# Mutating a nanobody against a DUF4242 domain-containing protein

A glutamine on one target helix was the meeting point for all three binding loops of this nanobody. The target was a DUF4242 domain-containing protein from Alphaproteobacteria. Every structure and outcome here was a model's prediction, and none was tested at the bench.

Target sequence: MATHQYLTKDARDASFDPENQSTDREFFEQFTTERAKVLQHWRGSDDFFFCHWFAESEDDIHKALEQGGAAGNVMTMASEMHRYVSVDNITDEQMVIPPMPEDD

Starting nanobody: QVQLQESGGGLVQAGGSLRLSCAASGYTVSTNTNGWYRQAPGKEREFVAAIYPLGNTKYADSVKGRFTISRDNAKNTVYLQMNSLKPEDTAVYYCAALQFRGFSAKRYWGQGTQVTVSS

Modelled complex:
């Protein structure tokens, strides 16, 4: 799971300009590599947005973003997610707790 | 500065073949999306083919099985191999490049090359 935050107002404003848009397929394909791909994308009117990635490592997400041209325009924080639940697949089973974070 | 230069257009009889080339400068073909579009007289420009950074391709239904998009990354050049040409393929063919800066993208166009298919 990745959070992307625009580094500057100019970077944000460019991404909302109708003349600076790709198709959805062009966007997903631009950031796909052999080791990382975007599965889902959520974009609102805030200074940040979210992508769900399937990747071999967190570093592979950052490499895909750099190769795709996102370096210098967004800051990205990626976190591994251990559990996904949606309204379309919920059950009455007890909520599964992911592994406790280790202290540094 | 992104610049795209098409070549290889011309007159060909139906059933014939042509190979279009698009030499790119100020832009790296291997890490970006490249495409071909065409515009016939009195019609809107339409999508023909695209090649994506990882090498996946997409084609318009009207050209599938007849046209092949490819690239030579060392020459920074994109190609369109057009086989089994039909009179309805007659158009000006445009090379297109899509460059991302962050999560916004700008599309660049070449000047076009004429393809004419006679019956």
């Amino acid at each position: 799971m990745a959070t992307h935050q625009y580094l500057t107002k100019d970077a944000r404003d460019a991404s909302f300009d109708p003349e600076n848009q790709s198709t959805d397929r062009e966007f997903f394909e631009q950031f796909t590599t052999e080791r990382a791909k975007v599965l889902q994308h959520w974009r609102g009117s805030d200074d940040f947005f979210f992508c769900h990635w399937f990747a071999e490592s967190e570093d592979d997400i950052h490499k895909a973003l750099e190769q795709g041209g996102a370096a210098g325009n967004v800051m990205t924080m990626a976190s591994e997610m251990h559990r996904y639940v949606s309204v379309d697949n919920i059950t009455d089973e007890q909520m599964v707790i992911p592994p406790m974070p280790e202290d540094d | 500065q992104v610049q795209l230069q098409e070549s290889g257009g011309g007159l060909v009889q139906a059933g014939g073949s042509l190979r279009l080339s698009c030499a790119a400068s100020g832009y790296t073909v291997s890490t970006n999306t490249n495409g071909w579009y065409r515009q016939a007289p009195g019609k809107e420009r339409e999508f023909v083919a695209a090649i994506y950074p990882l090498g996946n391709t997409k084609y318009a239904d009207s050209v599938k099985g007849r046209f092949t998009i490819s690239r030579d990354n060392a020459k920074n050049t994109v190609y369109l191999q057009m086989n089994s040409l039909k009179p309805e393929d007659t158009a000006v063919y445009y090379c297109a490049a899509l460059q991302f800066r962050g999560f916004s993208a700008k599309r660049y166009w070449g000047q076009g090359t004429q393809v004419t298919v006679s019956s």

Numbering ran sequentially along each chain, not by an antibody scheme. The glutamine was target Q30, hydrogen-bonded by CDR1. CDR2 lay against target R25, E26 and E29, while CDR3 set F100 and F103 against target F27 and F31 and paired R107 with target E26. Each step put one binder mutation on the baseline, the best design up to then.

## Step 1: P53R

Note: P53R was expected to leave the strength of the complex unchanged. The CDR2 proline had rested against target Q30. Arginine hydrogen-bonded to the backbone of target Q30 and T32 and leaned on Q67. The cost of ordering a long, well-hydrated side chain may have offset these bonds. The baseline kept proline.

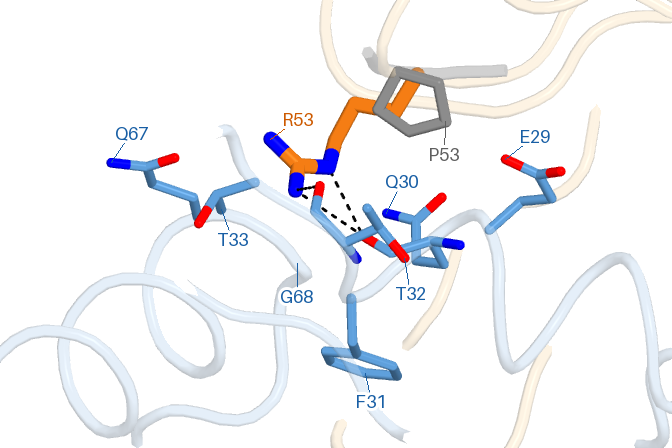
P53R near target Q30, T32 and Q67, with the old side chain gray, the new one orange and target residues blue. Throughout, dashed lines are the polar contacts of just the one model drawn; the text follows the consensus of the predictions, so the two can differ.

## Step 2: R101G

With R101G, the binder was predicted to hold the target about as tightly. The CDR3 arginine had only grazed target G69 and N73, and glycine did likewise, suggesting that the side chain contributed little. The mutation was not kept.

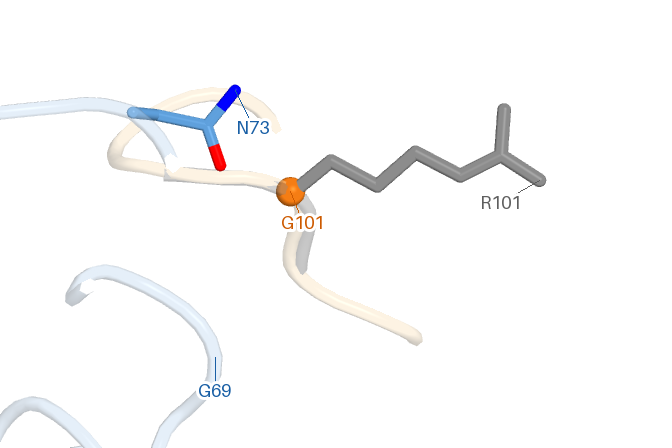
R101G beside target G69 and N73.

## Step 3: N56P

Variant N56P gave predicted affinity parity. In CDR2, a hydrogen bond to target E29 dwindled to a faint contact, while the backbone of binder F103 gained one to target Y6. Either the E29 bond was worth little or the distant gain compensated. Asparagine stayed.

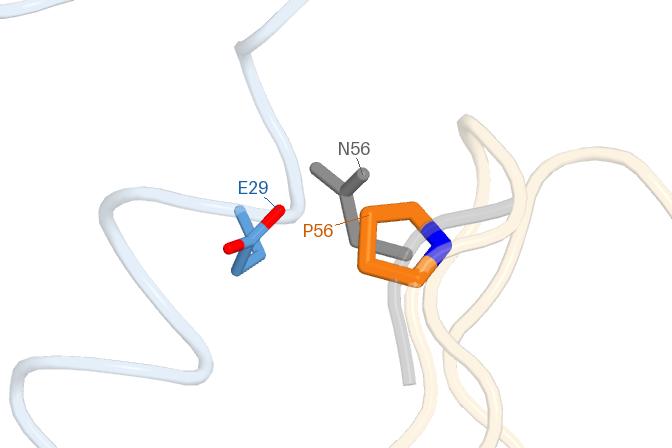
N56P next to target E29.

## Step 4: P53Q

Our model estimated that P53Q did not appreciably change binding. In place of proline's packing against target Q30, glutamine bonded to the backbone of Q30 and T32, and both touched and hydrogen-bonded to target Q67. Such bonds may merely replace those an amide makes with water. The baseline stood.

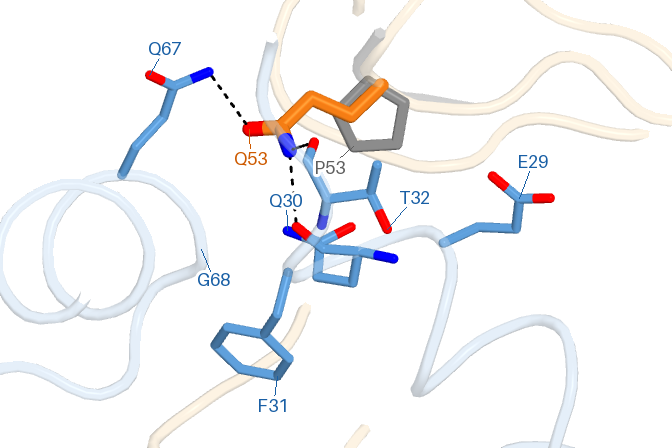
P53Q among target Q30, T32 and Q67.

## Step 5: R101E

Grafting R101E onto the baseline left its predicted grip unchanged. Glutamate skimmed target G69 and N73 as arginine had. Tolerance of a charge reversal suggested that little electrostatic interaction was at stake here. It was not adopted.

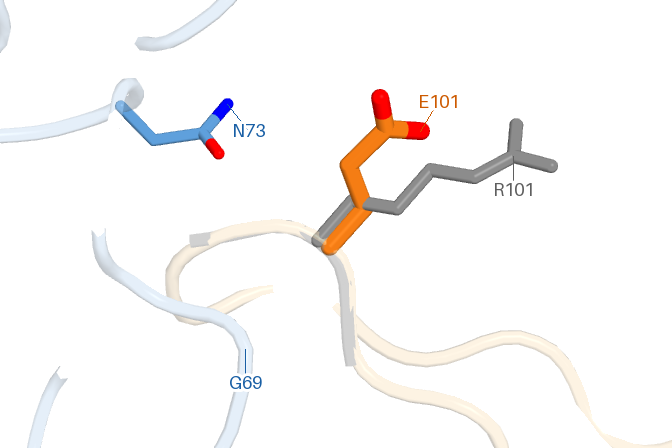
R101E with target G69 and N73.

## Step 6: L54N

Modelled engagement of the target by the L54N variant persisted at about the same level. The CDR2 leucine had lain against target T33, whereas asparagine hydrogen-bonded to target E29 and to the backbone of E29 and T32.

Elsewhere, binder T33 replaced N32 in bonding to target Q30, binder K58 settled against target R25, and the binder's F103 backbone bonded to target Y6. Trading nonpolar contact for polar bonds apparently came out even, and leucine remained.

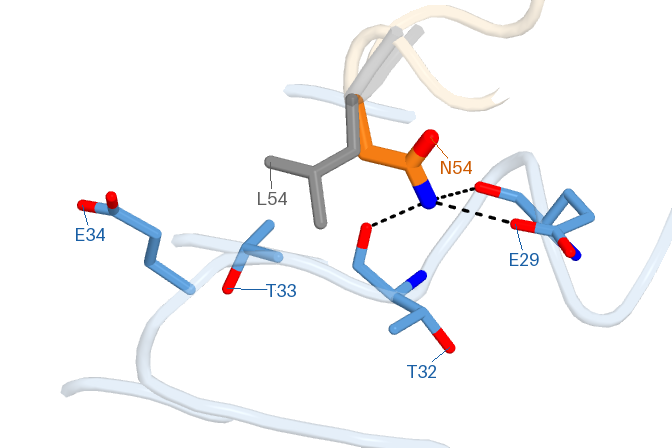
L54N near target E29, T32, T33 and E34.

## Step 7: R101T

Note: R101T was expected to leave the complex about as stable. Threonine, short and branched, made the same marginal contact with target G69 and N73 as arginine. With no new partner, it presumably had nothing to add, and it was set aside.

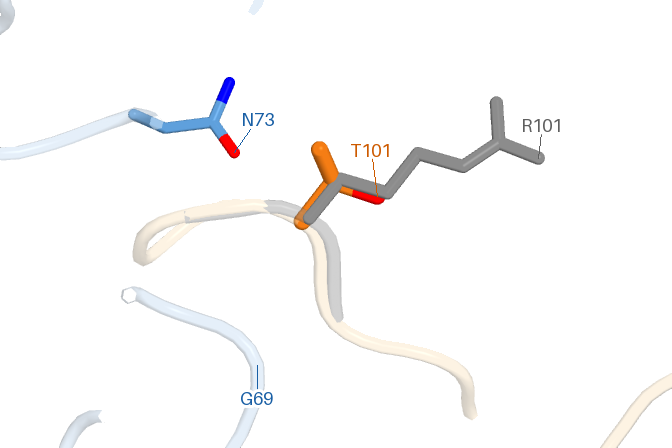
R101T alongside target G69 and N73.

## Step 8: N56H

With N56H, the binder appeared in the model to bind just as tightly. Histidine preserved the hydrogen bond to target E29 and added packing against it. Since neither this fuller contact nor proline's sparse one mattered, position 56 seemed permissive. The baseline was retained.

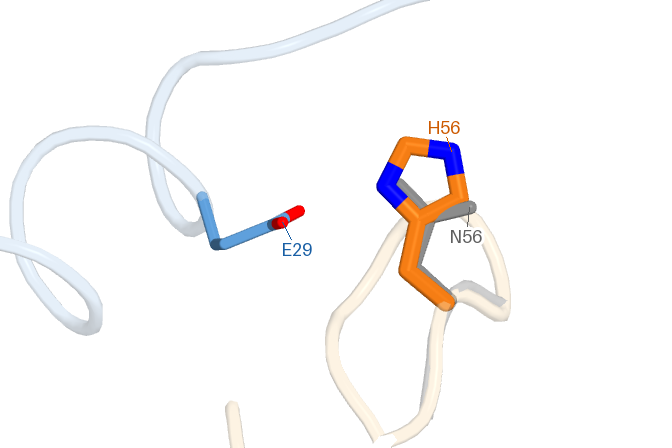
N56H beside target E29.

## Step 9: S104P

Variant S104P came out at parity in predicted affinity. This CDR3 position shifted its contact from target S15 to A14. Binder L98 reached target S22 and binder R107 gained a backbone hydrogen bond to target Q21, while the bond from binder A105 to target N20 was rearranged. Binder N32 and F103 lost contact with target Q30 and H4, respectively. The gains and losses plausibly cancelled, and serine stayed.

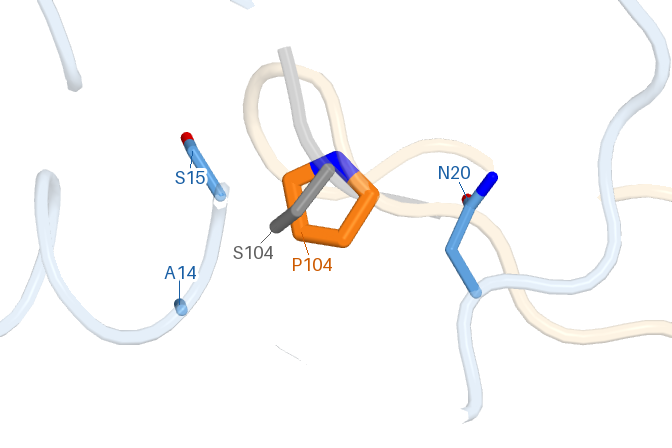
S104P with target A14, S15 and N20.

## Step 10: T31S

Our model estimated that T31S made no real difference to binding. Serine kept this CDR1 position's backbone hydrogen bond to target Q30 but, lacking threonine's methyl group, no longer nestled against target Q67. Binder N32 also lost its bond to Q30. Neither lost contact seemed essential. Threonine was retained.

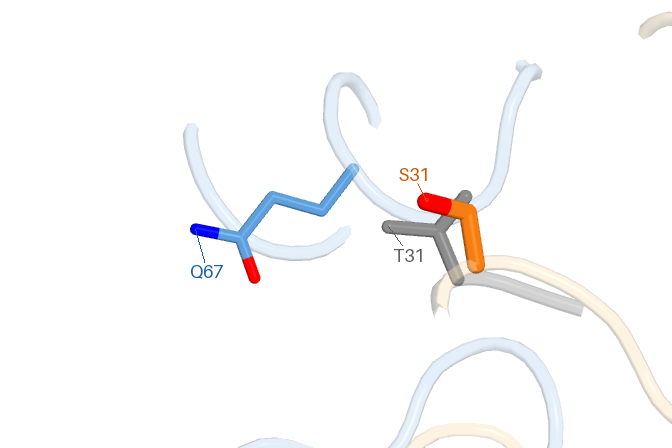
T31S near target Q67.

## Step 11: T31I

Adding T31I to the baseline left its computed grip much the same. Isoleucine reproduced both the backbone bond to target Q30 and the contact with target Q67. A main-chain bond needs no particular side chain, which could explain why all three residues served here. The mutation was dropped.

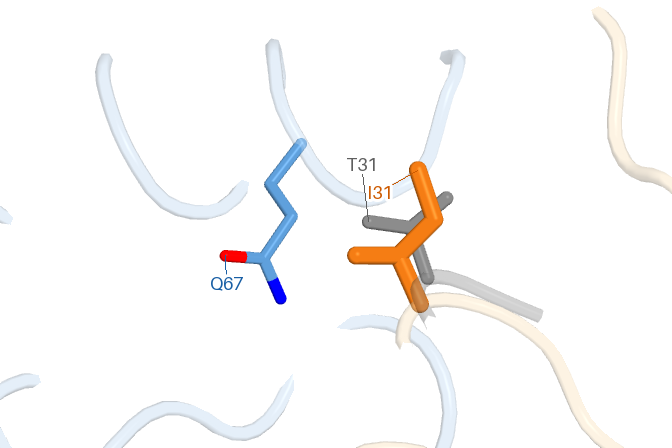
T31I next to target Q67.

## Step 12: P53N

Predicted engagement by the P53N variant held steady. Asparagine maintained proline's contact with target Q30 and added hydrogen bonds to target Q67 and the backbone of Q30 and T32. Again, the new bonds may only have repaid the cost of shedding water. Proline remained.

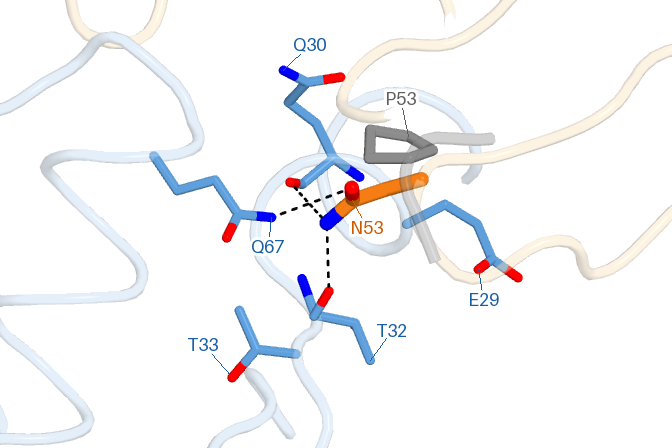
P53N among target Q30, T32 and Q67.

## Step 13: P53S

Note: P53S was expected neither to strengthen nor to weaken the complex. Serine gave up packing against target Q30 for a hydrogen bond to target Q67, and was not kept. Polar replacements from small to large had now all matched proline, suggesting that this side chain did not limit binding.

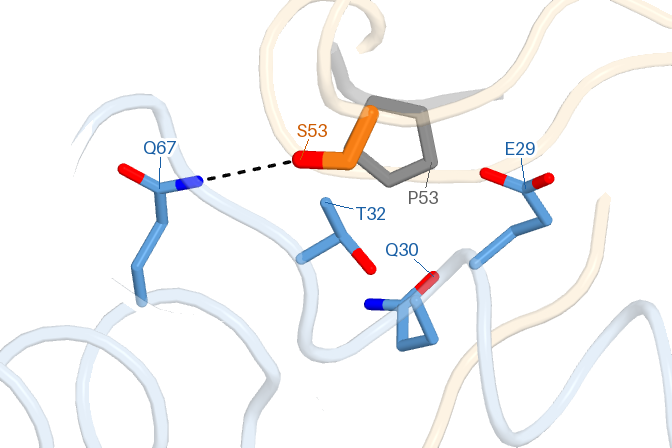
P53S near target E29, Q30, T32 and Q67.

## Step 14: A105P

With A105P, the binder was computed to bind about as tightly. The CDR3 alanine had made main-chain hydrogen bonds with target N20 and Q21. Proline, which has no backbone NH, instead rested against target N20, Q21 and S22. Binder S104 picked up target A14, while binder F100 lost target S22. Packing seemed to substitute for the bonds without surpassing them, so alanine stayed.

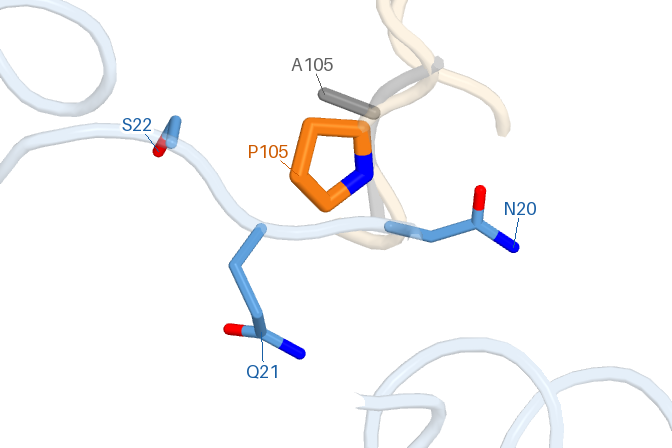
A105P alongside target N20, Q21 and S22.

## Step 15: K58Y

Variant K58Y gave a predicted affinity gain. The CDR2 lysine had placed a positive charge close to target R25, itself positive. Tyrosine lay against that arginine, probably both relieving repulsion and offering an aromatic face, a common partner for arginine. This step could not separate the two effects.

Binder S104 also reached target A14, and the bond to target Q30 passed from binder N32 to T33. Both shifts had occurred in neutral steps, making them less likely causes. K58Y joined the baseline.

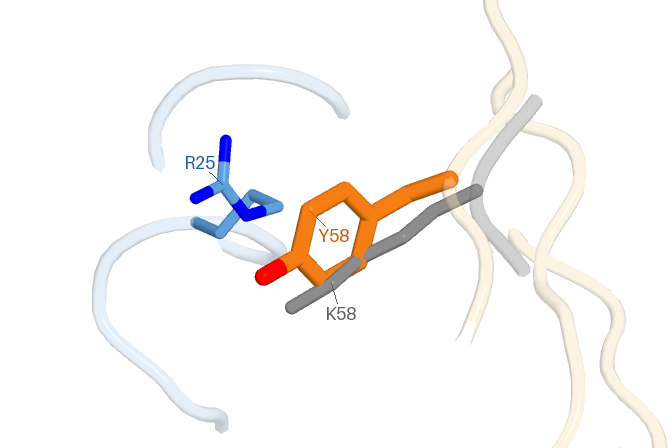
K58Y beside target R25.

## Step 16: R101E

Our model estimated that R101E, now on the K58Y baseline, did not change binding noticeably. Like arginine, glutamate only brushed target G69 and N73. Binder F103 lost contact with target H4, and binder S104 with target S15, at no evident cost. The baseline kept K58Y alone.

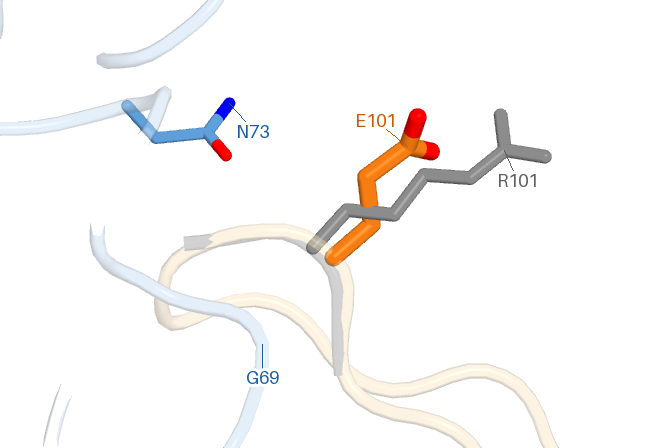
R101E near target G69 and N73.

## Step 17: F103D

Grafting F103D onto the baseline improved its predicted grip. The CDR3 phenylalanine had sat in largely hydrophobic surroundings, among target H4, F27, F31, F49, L65, A70 and V74. Aspartate still touched F27 and F49, but also pressed against target H41 and R43, forming a salt bridge with R43 and hydrogen bonds with H41 and target Y6. Its backbone bonded to Y6 too.

The loop's other contacts shifted. Binder G102 lost its hydrogen bonds to target G69 and N73, binder S104 exchanged target A14 for N20, and binder F100 gained target E26.

Putting a charge among aromatic rings is usually costly. Here an arginine, a histidine and a tyrosine were available to satisfy the carboxylate, which likely outweighed the lost hydrophobic contact. F103D was carried forward with K58Y.

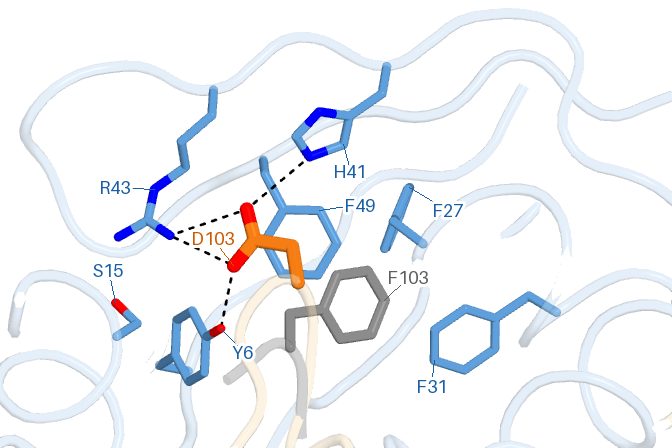
F103D among target Y6, F27, H41, R43 and F49.

## Step 18: R101F

Modelled engagement of the target by the R101F variant intensified. On the K58Y/F103D baseline, arginine had made only glancing contact with target Y6, G69, A70 and N73. Phenylalanine packed against target Y6, A14, S15 and N20. Binder S104 gave up its contact with N20 and hydrogen-bonded to the backbone of target S15.

The broad ring probably covered a surface that arginine, glycine, glutamate and threonine had left unused. Phenylalanine was tried only after F103D, and the other replacements only before it, so the gain might have depended on that mutation. R101F was kept.

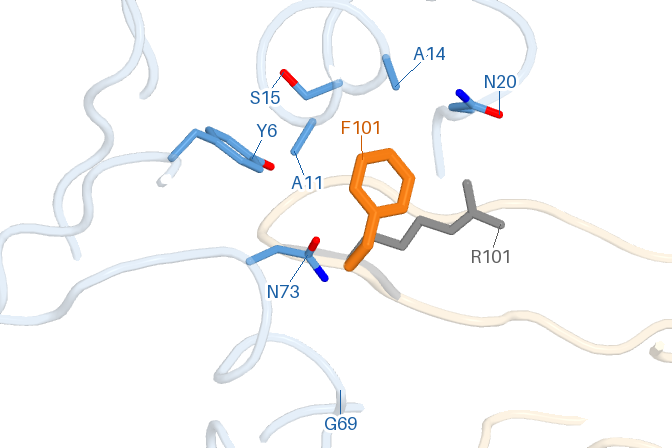
R101F with target Y6, A14, S15 and N20.

## The resulting design: K58Y/R101F/F103D

The best design carried K58Y/R101F/F103D. It was predicted to bind far better than the starting nanobody, and its interface was modelled with confidence.

Final sequence: QVQLQESGGGLVQAGGSLRLSCAASGYTVSTNTNGWYRQAPGKEREFVAAIYPLGNTYYADSVKGRFTISRDNAKNTVYLQMNSLKPEDTAVYYCAALQFFGDSAKRYWGQGTQVTVSS

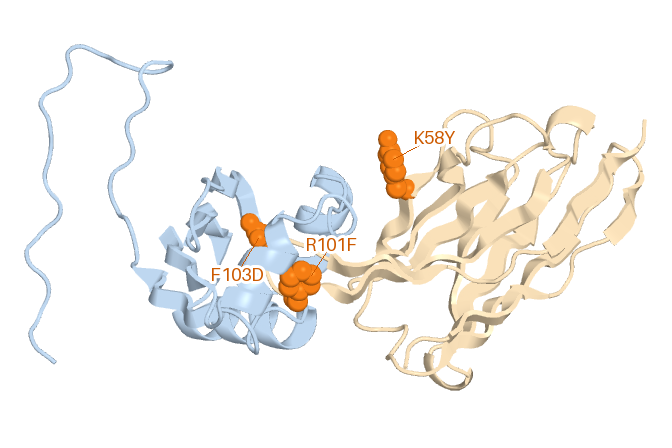
The whole final complex, with the target pale blue, the binder pale orange and the K58Y/R101F/F103D side chains as orange spheres.

## What the predictions favored

The predictions favored an aspartate at binder position 103 to meet target Y6, H41 and R43, despite the hydrophobic neighbors. With that in place, they favored an aromatic ring at 101, against target Y6, A14, S15 and N20. At 58 they preferred a neutral aromatic side chain, making positive charge beside target R25 the clearest thing to avoid.

Around these, binder F100 lay against target S22, E26, F27, Q30 and F31. Binder Y37, L98 and R107 met target E26 through a hydrogen bond, packing and a salt bridge, respectively. Binder Y52 covered target R25 and E29, and binder T33 bonded to target Q30. These positions were never mutated, so their importance was inferred from contacts alone.

Binder positions 31, 53, 54, 56, 104 and 105 tolerated the replacements tried but gained nothing, so the predictions gave no reason to pursue extra hydrogen bonds or prolines there. They favored side chains that complemented the target's arginines and put a ring on surface that had been scarcely touched.